Researcher: The target is an HMA domain-containing protein from an endosymbiont of Galathealinum brachiosum, possibly just one domain of it: MSEQHYFRINGLNDESCVLKIEKALQAKSGVESFEIDFESEMAFIKSELSAEEISRVIDKEGYNAILIPE

The starting binder is a nanobody, numbered sequentially along its chain: QVQLQESGGGLVQPGGSLRLSCAASGSISDLLRMGWYRQDPGKGRELVALIYVNGYIKYAGSVKGRFTISRDNAKNTVYLEMSSLKPEDTAVYYCNAAFFRTRGGTEEFWGQGTQVTVSS

Predicted starting complex, target first:
């Protein structure tokens, strides 16, 4: 069952960082849809995956995703 | 499908205040954000303010400190409180709502627009 998760992503130095994370999320099975806002450094993600699984996708790209409770 | 109904536009003197409302009807499942854009003739739409479902709020620099966006979850309504209005704020103001799609990306919906005119 898909749920929405919100993350702050540390290390977004320019818009190319966002593109890398978007490509990784687009490639990950179970990630349904997402939006990343560069200015706020936030990611809004709808997915079947757990918050920990999503964090690992983002961490593999060299960034630190911090879950924000709803 | 969601429908957006705007209200509150009008003519106001410089320094005055207006309150815009946008009520969403229909399914709000998977709502991501709601907000306001504005458009001058011959220009593209520019962001004014957004409110995300988690409460994060984003303003255009030109309105920060003068405009306040808020949301009433019970009514599925977003408000834009505009104060210290300037002639430069004259525009058609559009309500916008964005939703997560089932497969990739987001889907956006727009209101019909409401005119705000700031003139003496």
């Amino acid at each position: 069952m898909s749920e929405q998760h919100y993350f702050r992503i540390n290390g977004l130095n320019d818009e190319s960082c966002v593109l890398k994370i978007e490509k990784a999320l687009q490639a990950k099975s179970g990630v349904e849809s997402f939006e990343i806002d560069f200015e706020s450094e936030m990611a809004f993600i709808k997915s079947e995956l757990s918050a920990e699984e999503i964090s690992r996708v983002i961490d593999k790209e060299g960034y630190n995703a911090i879950l924000i409770p709803e | 499908q969601v429908q957006l109904q705007e209200s509150g536009g009008g003519l106001v003197q410089p320094g005055g205040s207006l309150r815009l409302s946008c009520a969403a009807s229909g399914s709000i499942s998977d709502l991501l954000r709601m907000g306001w854009y504005r458009q001058d003739p011959g220009k593209g739409r520019e962001l004014v303010a957004l409110i995300y479902v988690n409460g994060y709020i984003k303003y255009a620099g030109s309105v920060k400190g003068r405009f306040t966006i808020s949301r009433d979850n019970a009514k599925n309504t977003v408000y834009l409180e505009m104060s210290s209005l300037k002639p430069e704020d004259t525009a058609v103001y559009y309500c916008n709502a964005a939703f997560f799609r089932t497969r990739g990306g987001t889907e956006e919906f727009w209101g019909q627009g409401t005119q705000v005119t700031v003139s003496s």

How does it sit?

Modeller: Every structure and binding change here is computed, not measured. The binder lies mainly against the target's strands. In CDR1, Asp30 and Arg33 form salt bridges with target Lys46 and Glu35 respectively, while Leu32 rests against target Glu35 and Phe44. CDR2 reaches target Tyr6, Glu35, Ser40 and Phe44, and its Lys58 pairs with target Asp37 and Glu39. CDR3 lays Phe100 across the strands and forms backbone hydrogen bonds to target Glu32 and Ser33.

Researcher: Rate p.Tyr56Phe, in CDR2, as positive, negative or null for affinity.

Modeller: Null, by prediction. Tyrosine lies against target Ser40, and phenylalanine keeps that contact while also reaching target Met42. The hydroxyl has no steady partner in this design, so removing it probably costs little. The starting design stays.

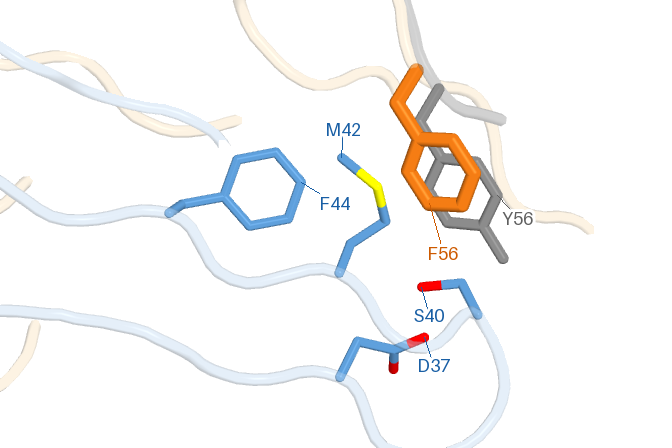
Close-up of p.Tyr56Phe, with the old side chain gray, the new one orange, and target Asp37, Ser40, Met42 and Phe44 blue. These views use one predicted model apiece and draw its polar contacts as dashes; a bond that most other predictions lack is treated as absent in the text.

Researcher: Does binding get worse or better with p.Arg33Met, in CDR1?

Modeller: Much worse, the model predicts. Methionine is long but uncharged, so it cannot replace arginine's salt bridge to target Glu35. The variant has no reliable placement on the target, and we keep arginine.

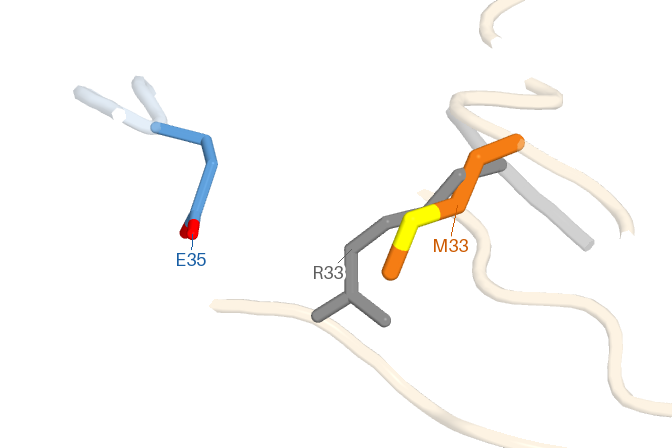
Close-up of p.Arg33Met with target Glu35.

Researcher: Would p.Arg33Asn disrupt binding?

Modeller: Yes, predicted binding is severely disrupted, again without a trustworthy pose. Asparagine can donate hydrogen bonds but is short and neutral. Since neither replacement substitutes for arginine, I infer that a positive charge reaching target Glu35 is what matters. Arginine stays.

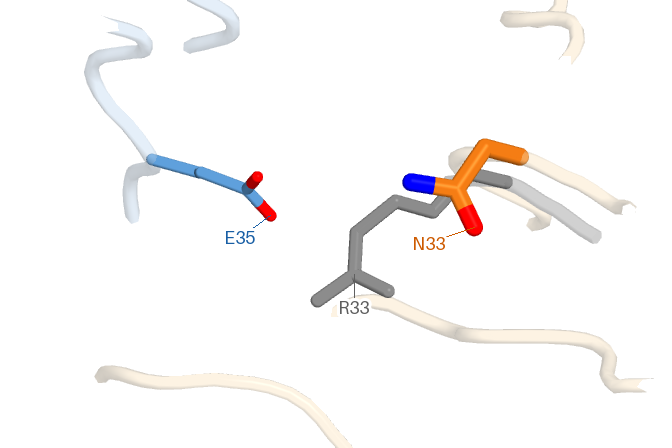
Close-up of p.Arg33Asn with target Glu35.

Researcher: Would swapping the best design so far for the p.Glu108Asp variant improve our hit?

Modeller: No, it's a lateral move in the prediction, so we don't take it. This CDR3 change shortens an acidic side chain, and neither version holds a lasting contact with the target.

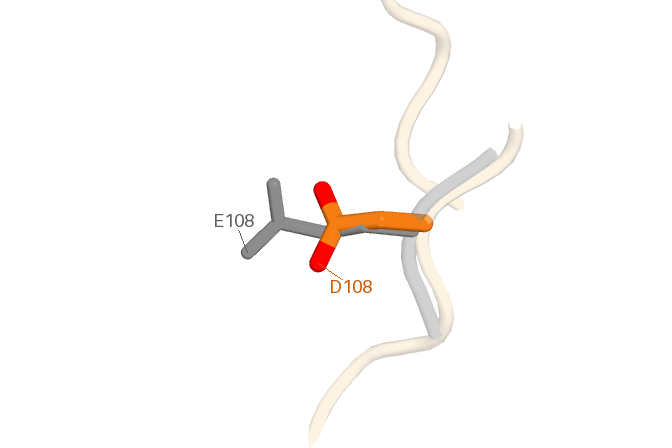
Close-up of p.Glu108Asp, with no target residue near enough to draw.

Researcher: True or false: p.Phe100Ala, in CDR3, changes binding very little.

Modeller: False; predicted binding deteriorates sharply. The ring sits against target Gln4, Ser33, Phe34, Phe44 and Lys46. Alanine's methyl group cannot cover that surface, which probably explains why the model no longer settles on a pose. Phenylalanine stays.

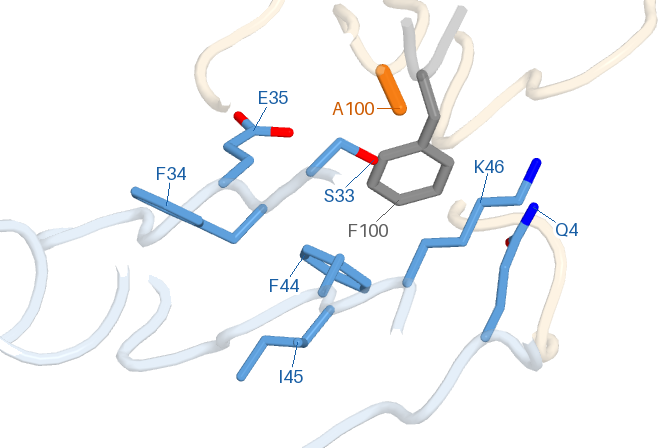
Close-up of p.Phe100Ala with target Gln4, Ser33, Phe34, Phe44 and Lys46 among the residues drawn.

Researcher: How do you rate p.Thr102Lys, further along CDR3?

Modeller: Most likely null for predicted affinity. Threonine only grazes target Glu32, and so does lysine. A positive charge near an acid might seem attractive, but no salt bridge forms. We keep threonine.

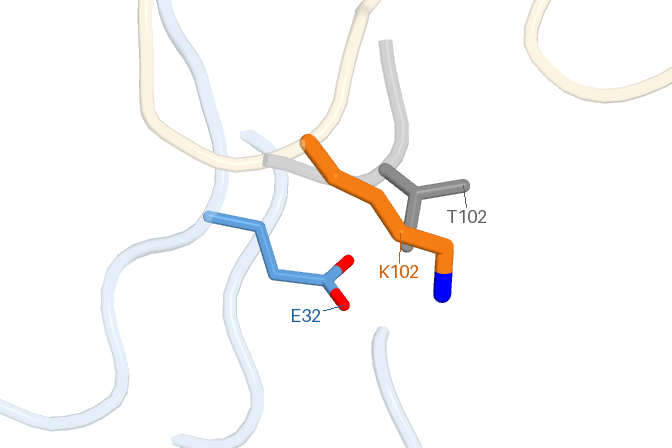
Close-up of p.Thr102Lys with target Glu32.

Researcher: Is binding worse or better with p.Thr106Val, also in CDR3?

Modeller: Better, according to the model. Threonine brushes target Glu35, while valine lightly touches target Ser33, Phe34 and Glu35. Elsewhere, binder Asn54 gains contact with target Phe44. Valine replaces a hydroxyl with a methyl and keeps the branched shape that favors strands, which may suit this spot, though such faint contacts don't fully explain the gain. This becomes the best design so far.

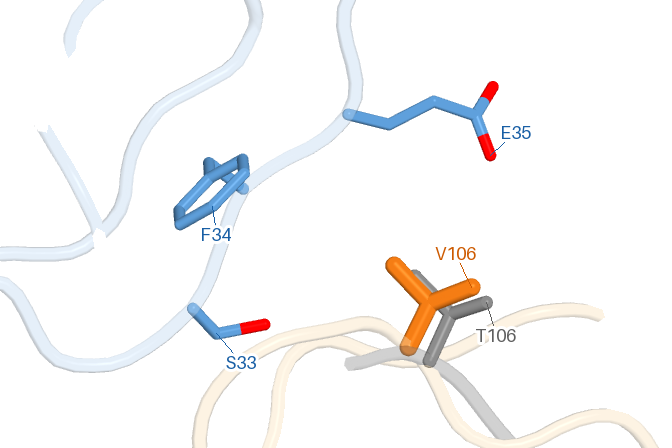
Close-up of p.Thr106Val with target Ser33, Phe34 and Glu35.

Researcher: Would p.Arg101Ala, in CDR3, disrupt binding?

Modeller: No, modelled binding looks undisturbed. This arginine bonds to target Ser33 through its backbone, and alanine makes the same hydrogen bond, so the long side chain appears dispensable. With nothing gained, the change isn't carried forward.

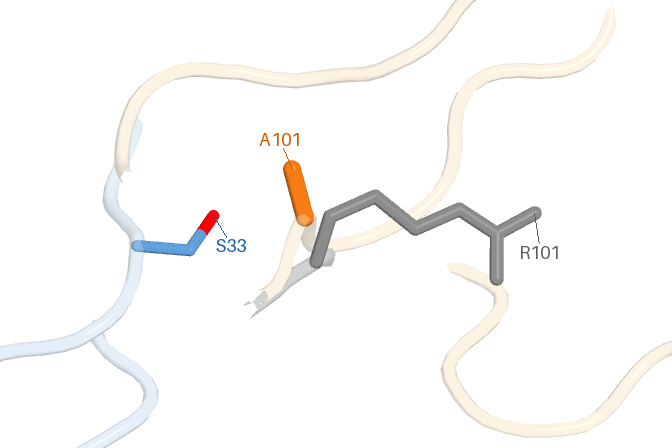
Close-up of p.Arg101Ala with target Ser33.

Researcher: Would moving to p.Phe100Asn improve our hit?

Modeller: No, it's a large predicted setback. The ring now contacts target Gln4, Ser33, Phe44, Ile45 and Lys46, and with asparagine the pose becomes uncertain. Together with the alanine variant, this suggests that the site needs a broad nonpolar surface, which a small amide cannot supply. We keep phenylalanine.

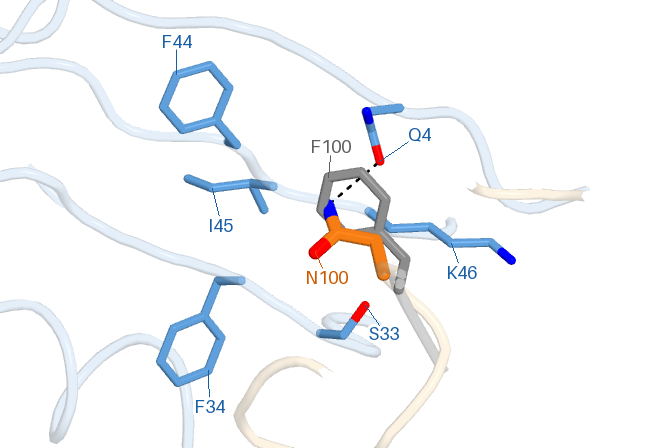
Close-up of p.Phe100Asn with target Gln4, Ser33, Phe34, Phe44, Ile45 and Lys46.

Researcher: True or false: p.Phe99Ser, next door, makes very little difference.

Modeller: False; computed binding deteriorates. Neither residue keeps a stable target contact, yet the interface shifts. Binder Phe100 trades target Ile45 for Phe34, and the backbones of binder Leu31 and Gly104 gain hydrogen bonds to target Gln4 and Ser33 respectively. Those contacts don't explain the decline. Perhaps Phe99 supports the loop's shape, and we retain it.

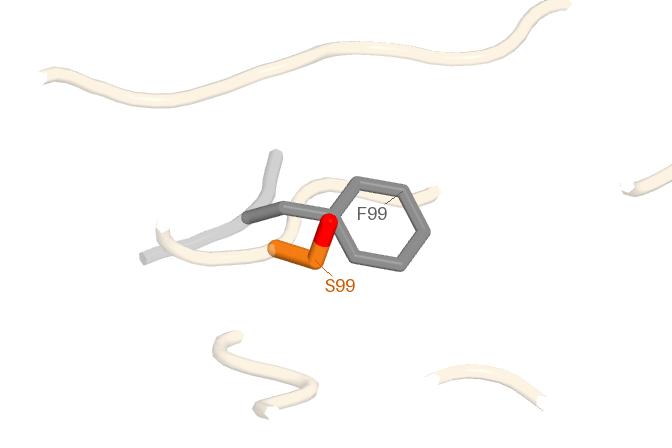
Close-up of p.Phe99Ser, with no target residue near enough to draw.

Researcher: Is p.Asn54Ile, in CDR2, positive, negative or null?

Modeller: Positive for predicted affinity. Asparagine lies against target Tyr6 and Phe44, and isoleucine adds target Met42. These form a largely nonpolar patch, which plausibly prefers a hydrocarbon to an amide.

Elsewhere, binder Lys58 settles against target Glu39, and the backbones of binder Thr102 and Gly105 bond to target Ser33 and Phe34 respectively. Binder Val53 leaves target Tyr6, and binder Arg101 loses its bond to target Ser33. The best design so far now carries Ile54 and Val106.

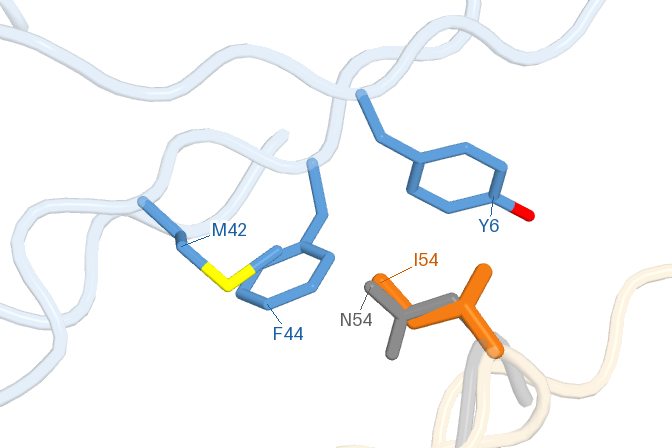
Close-up of p.Asn54Ile with target Tyr6, Met42 and Phe44.

Researcher: On that background, does p.Tyr56Phe make binding worse or better?

Modeller: Worse, the prediction says. Tyrosine now hydrogen-bonds to target Asp37 besides touching Ser40. Phenylalanine keeps target Ser40 and reaches Met42, but cannot make that bond. Binder Ile54 also loses target Met42, and binder Lys58 lies less closely against target Glu39. The earlier neutral change probably carries a cost now because the hydroxyl has a partner. Tyrosine stays.

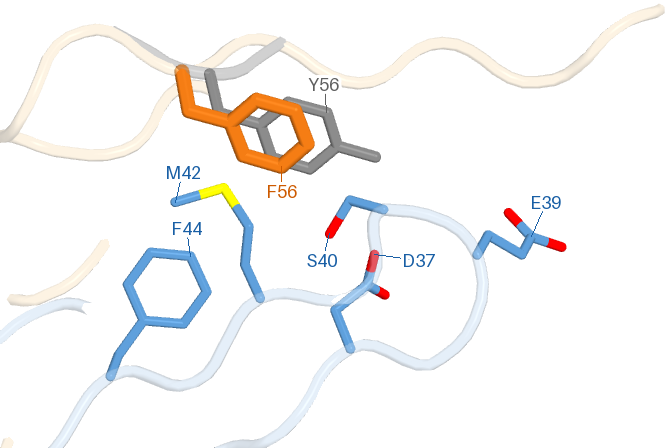
Close-up of p.Tyr56Phe with target Asp37, Glu39, Ser40, Met42 and Phe44.

Researcher: Would p.Gly104Trp, in CDR3, disrupt binding?

Modeller: Yes, predicted binding weakens. Glycine's backbone bonds to target Gln26 and to the backbone of target Glu32. Tryptophan keeps the Glu32 bond and rests against target Gln26 and Phe34, but the Gln26 bond disappears, as does the one between binder Tyr56 and target Asp37. Its bulk may nudge the binder out of position, so we keep glycine.

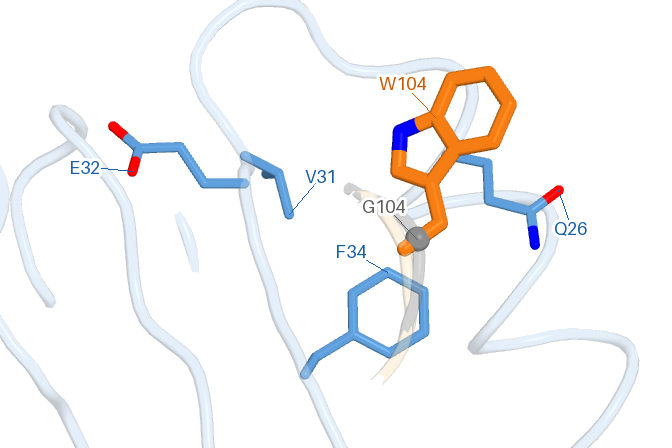
Close-up of p.Gly104Trp with target Gln26, Val31, Glu32 and Phe34.

Researcher: Would the p.Tyr56Trp variant be an improvement?

Modeller: No, the model expects a setback. Tryptophan still touches target Ser40, but the hydrogen bond to target Asp37 goes, and binder Ile54 again loses target Met42. As with phenylalanine, an aromatic ring apparently isn't enough here without the well-placed hydroxyl. We stay with tyrosine.

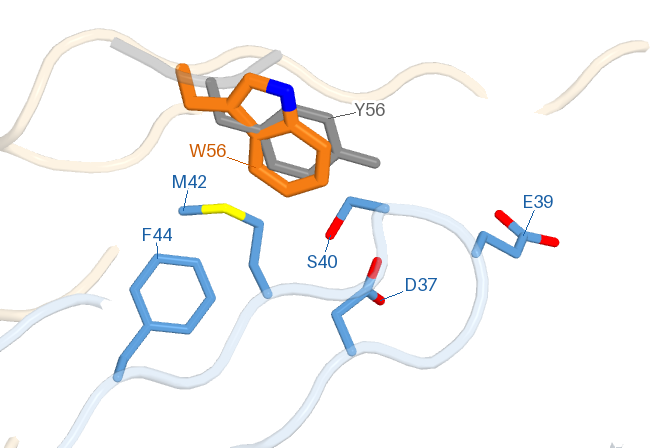
Close-up of p.Tyr56Trp with target Asp37, Glu39, Ser40, Met42 and Phe44.

Researcher: True or false: p.Gly105Arg, in CDR3, changes binding very little.

Modeller: False; predicted binding improves. Glycine makes backbone hydrogen bonds to target Ser33 and Phe34. Arginine gives those up, but lies along target Glu22, on a helix, and forms a salt bridge with it. Its length and charge seem to recruit an acid that glycine cannot reach.

Binder Thr102 also pairs backbone to backbone with target Ser33, binder Arg101 regains its bond to that serine, and binder Arg33 nestles against target Glu35. Arg105 joins the best design so far.

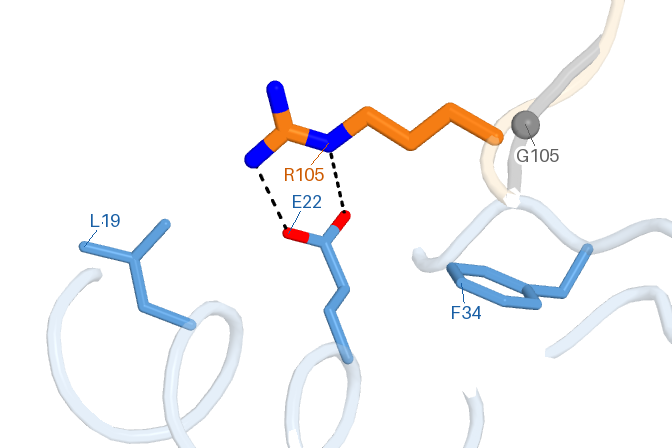
Close-up of p.Gly105Arg with target Leu19, Glu22 and Phe34.

Researcher: Rate p.Thr102Pro for affinity.

Modeller: Strongly negative, by prediction. Threonine now bonds to target Ser33 through both backbone and side chain, whereas proline merely skims target Glu32. Binder Arg103 loses its backbone bond to target Gln26, and binder Val106 loses its packing against target Phe34.

Proline has no backbone NH or hydroxyl, and it restricts the loop's shape. Lysine, tolerated before these bonds formed, has an ordinary backbone, so I suspect proline spoils the pairing with the target strand. Threonine stays.

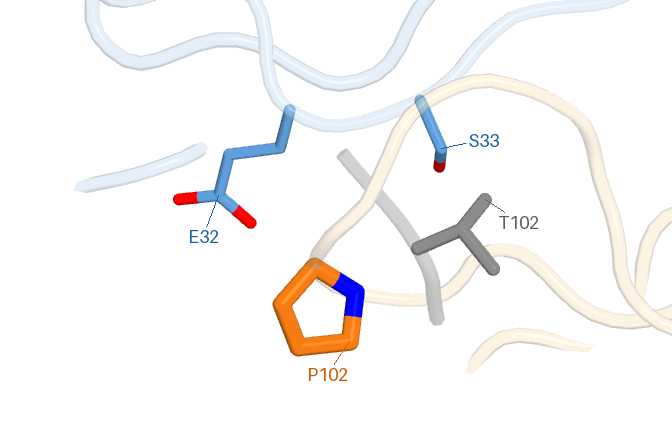
Close-up of p.Thr102Pro with target Glu32 and Ser33.

Researcher: Which design is best overall?

Modeller: The one carrying p.Asn54Ile, p.Gly105Arg and p.Thr106Val. It is predicted to bind far better than the start, with a confidently modelled interface: QVQLQESGGGLVQPGGSLRLSCAASGSISDLLRMGWYRQDPGKGRELVALIYVIGYIKYAGSVKGRFTISRDNAKNTVYLEMSSLKPEDTAVYYCNAAFFRTRGRVEEFWGQGTQVTVSS

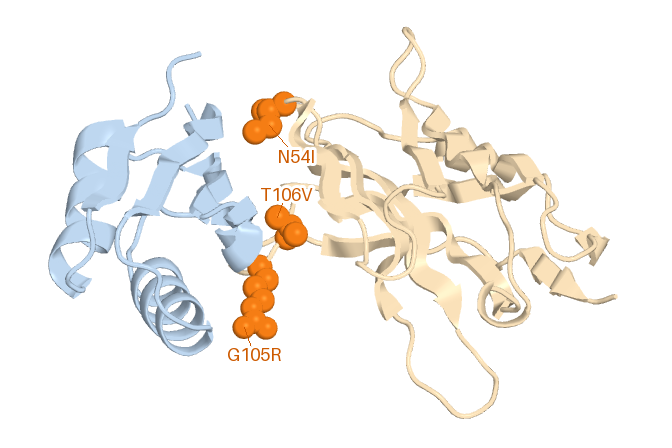
The whole final complex, with the target pale blue, the binder pale orange, and side chains that differ from the start as orange spheres.

Researcher: What does this target want from a binder?

Modeller: The predictions favor two anchors: binder Arg33, with its positive charge at target Glu35, and binder Phe100, with its ring across the strands near target Phe44. Around them, they favor nonpolar isoleucine at binder position 54 against target Tyr6 and Phe44, tyrosine at 56 to bond with target Asp37, and arginine at 105 to reach target Glu22. The salt bridges from binder Asp30 and Lys58 persist, though no variant tests them.

They also favor a CDR3 backbone that pairs with target Glu32 through Phe34, with glycine at binder position 104 and valine at 106. Binder positions 101 and 108 tolerate the shorter side chains tried. The changes to avoid, on these predictions, are removing the charge at 33, shrinking the rings at 99 or 100, losing the hydroxyl at 56 once it has a partner, and placing proline at 102 or a bulky ring at 104.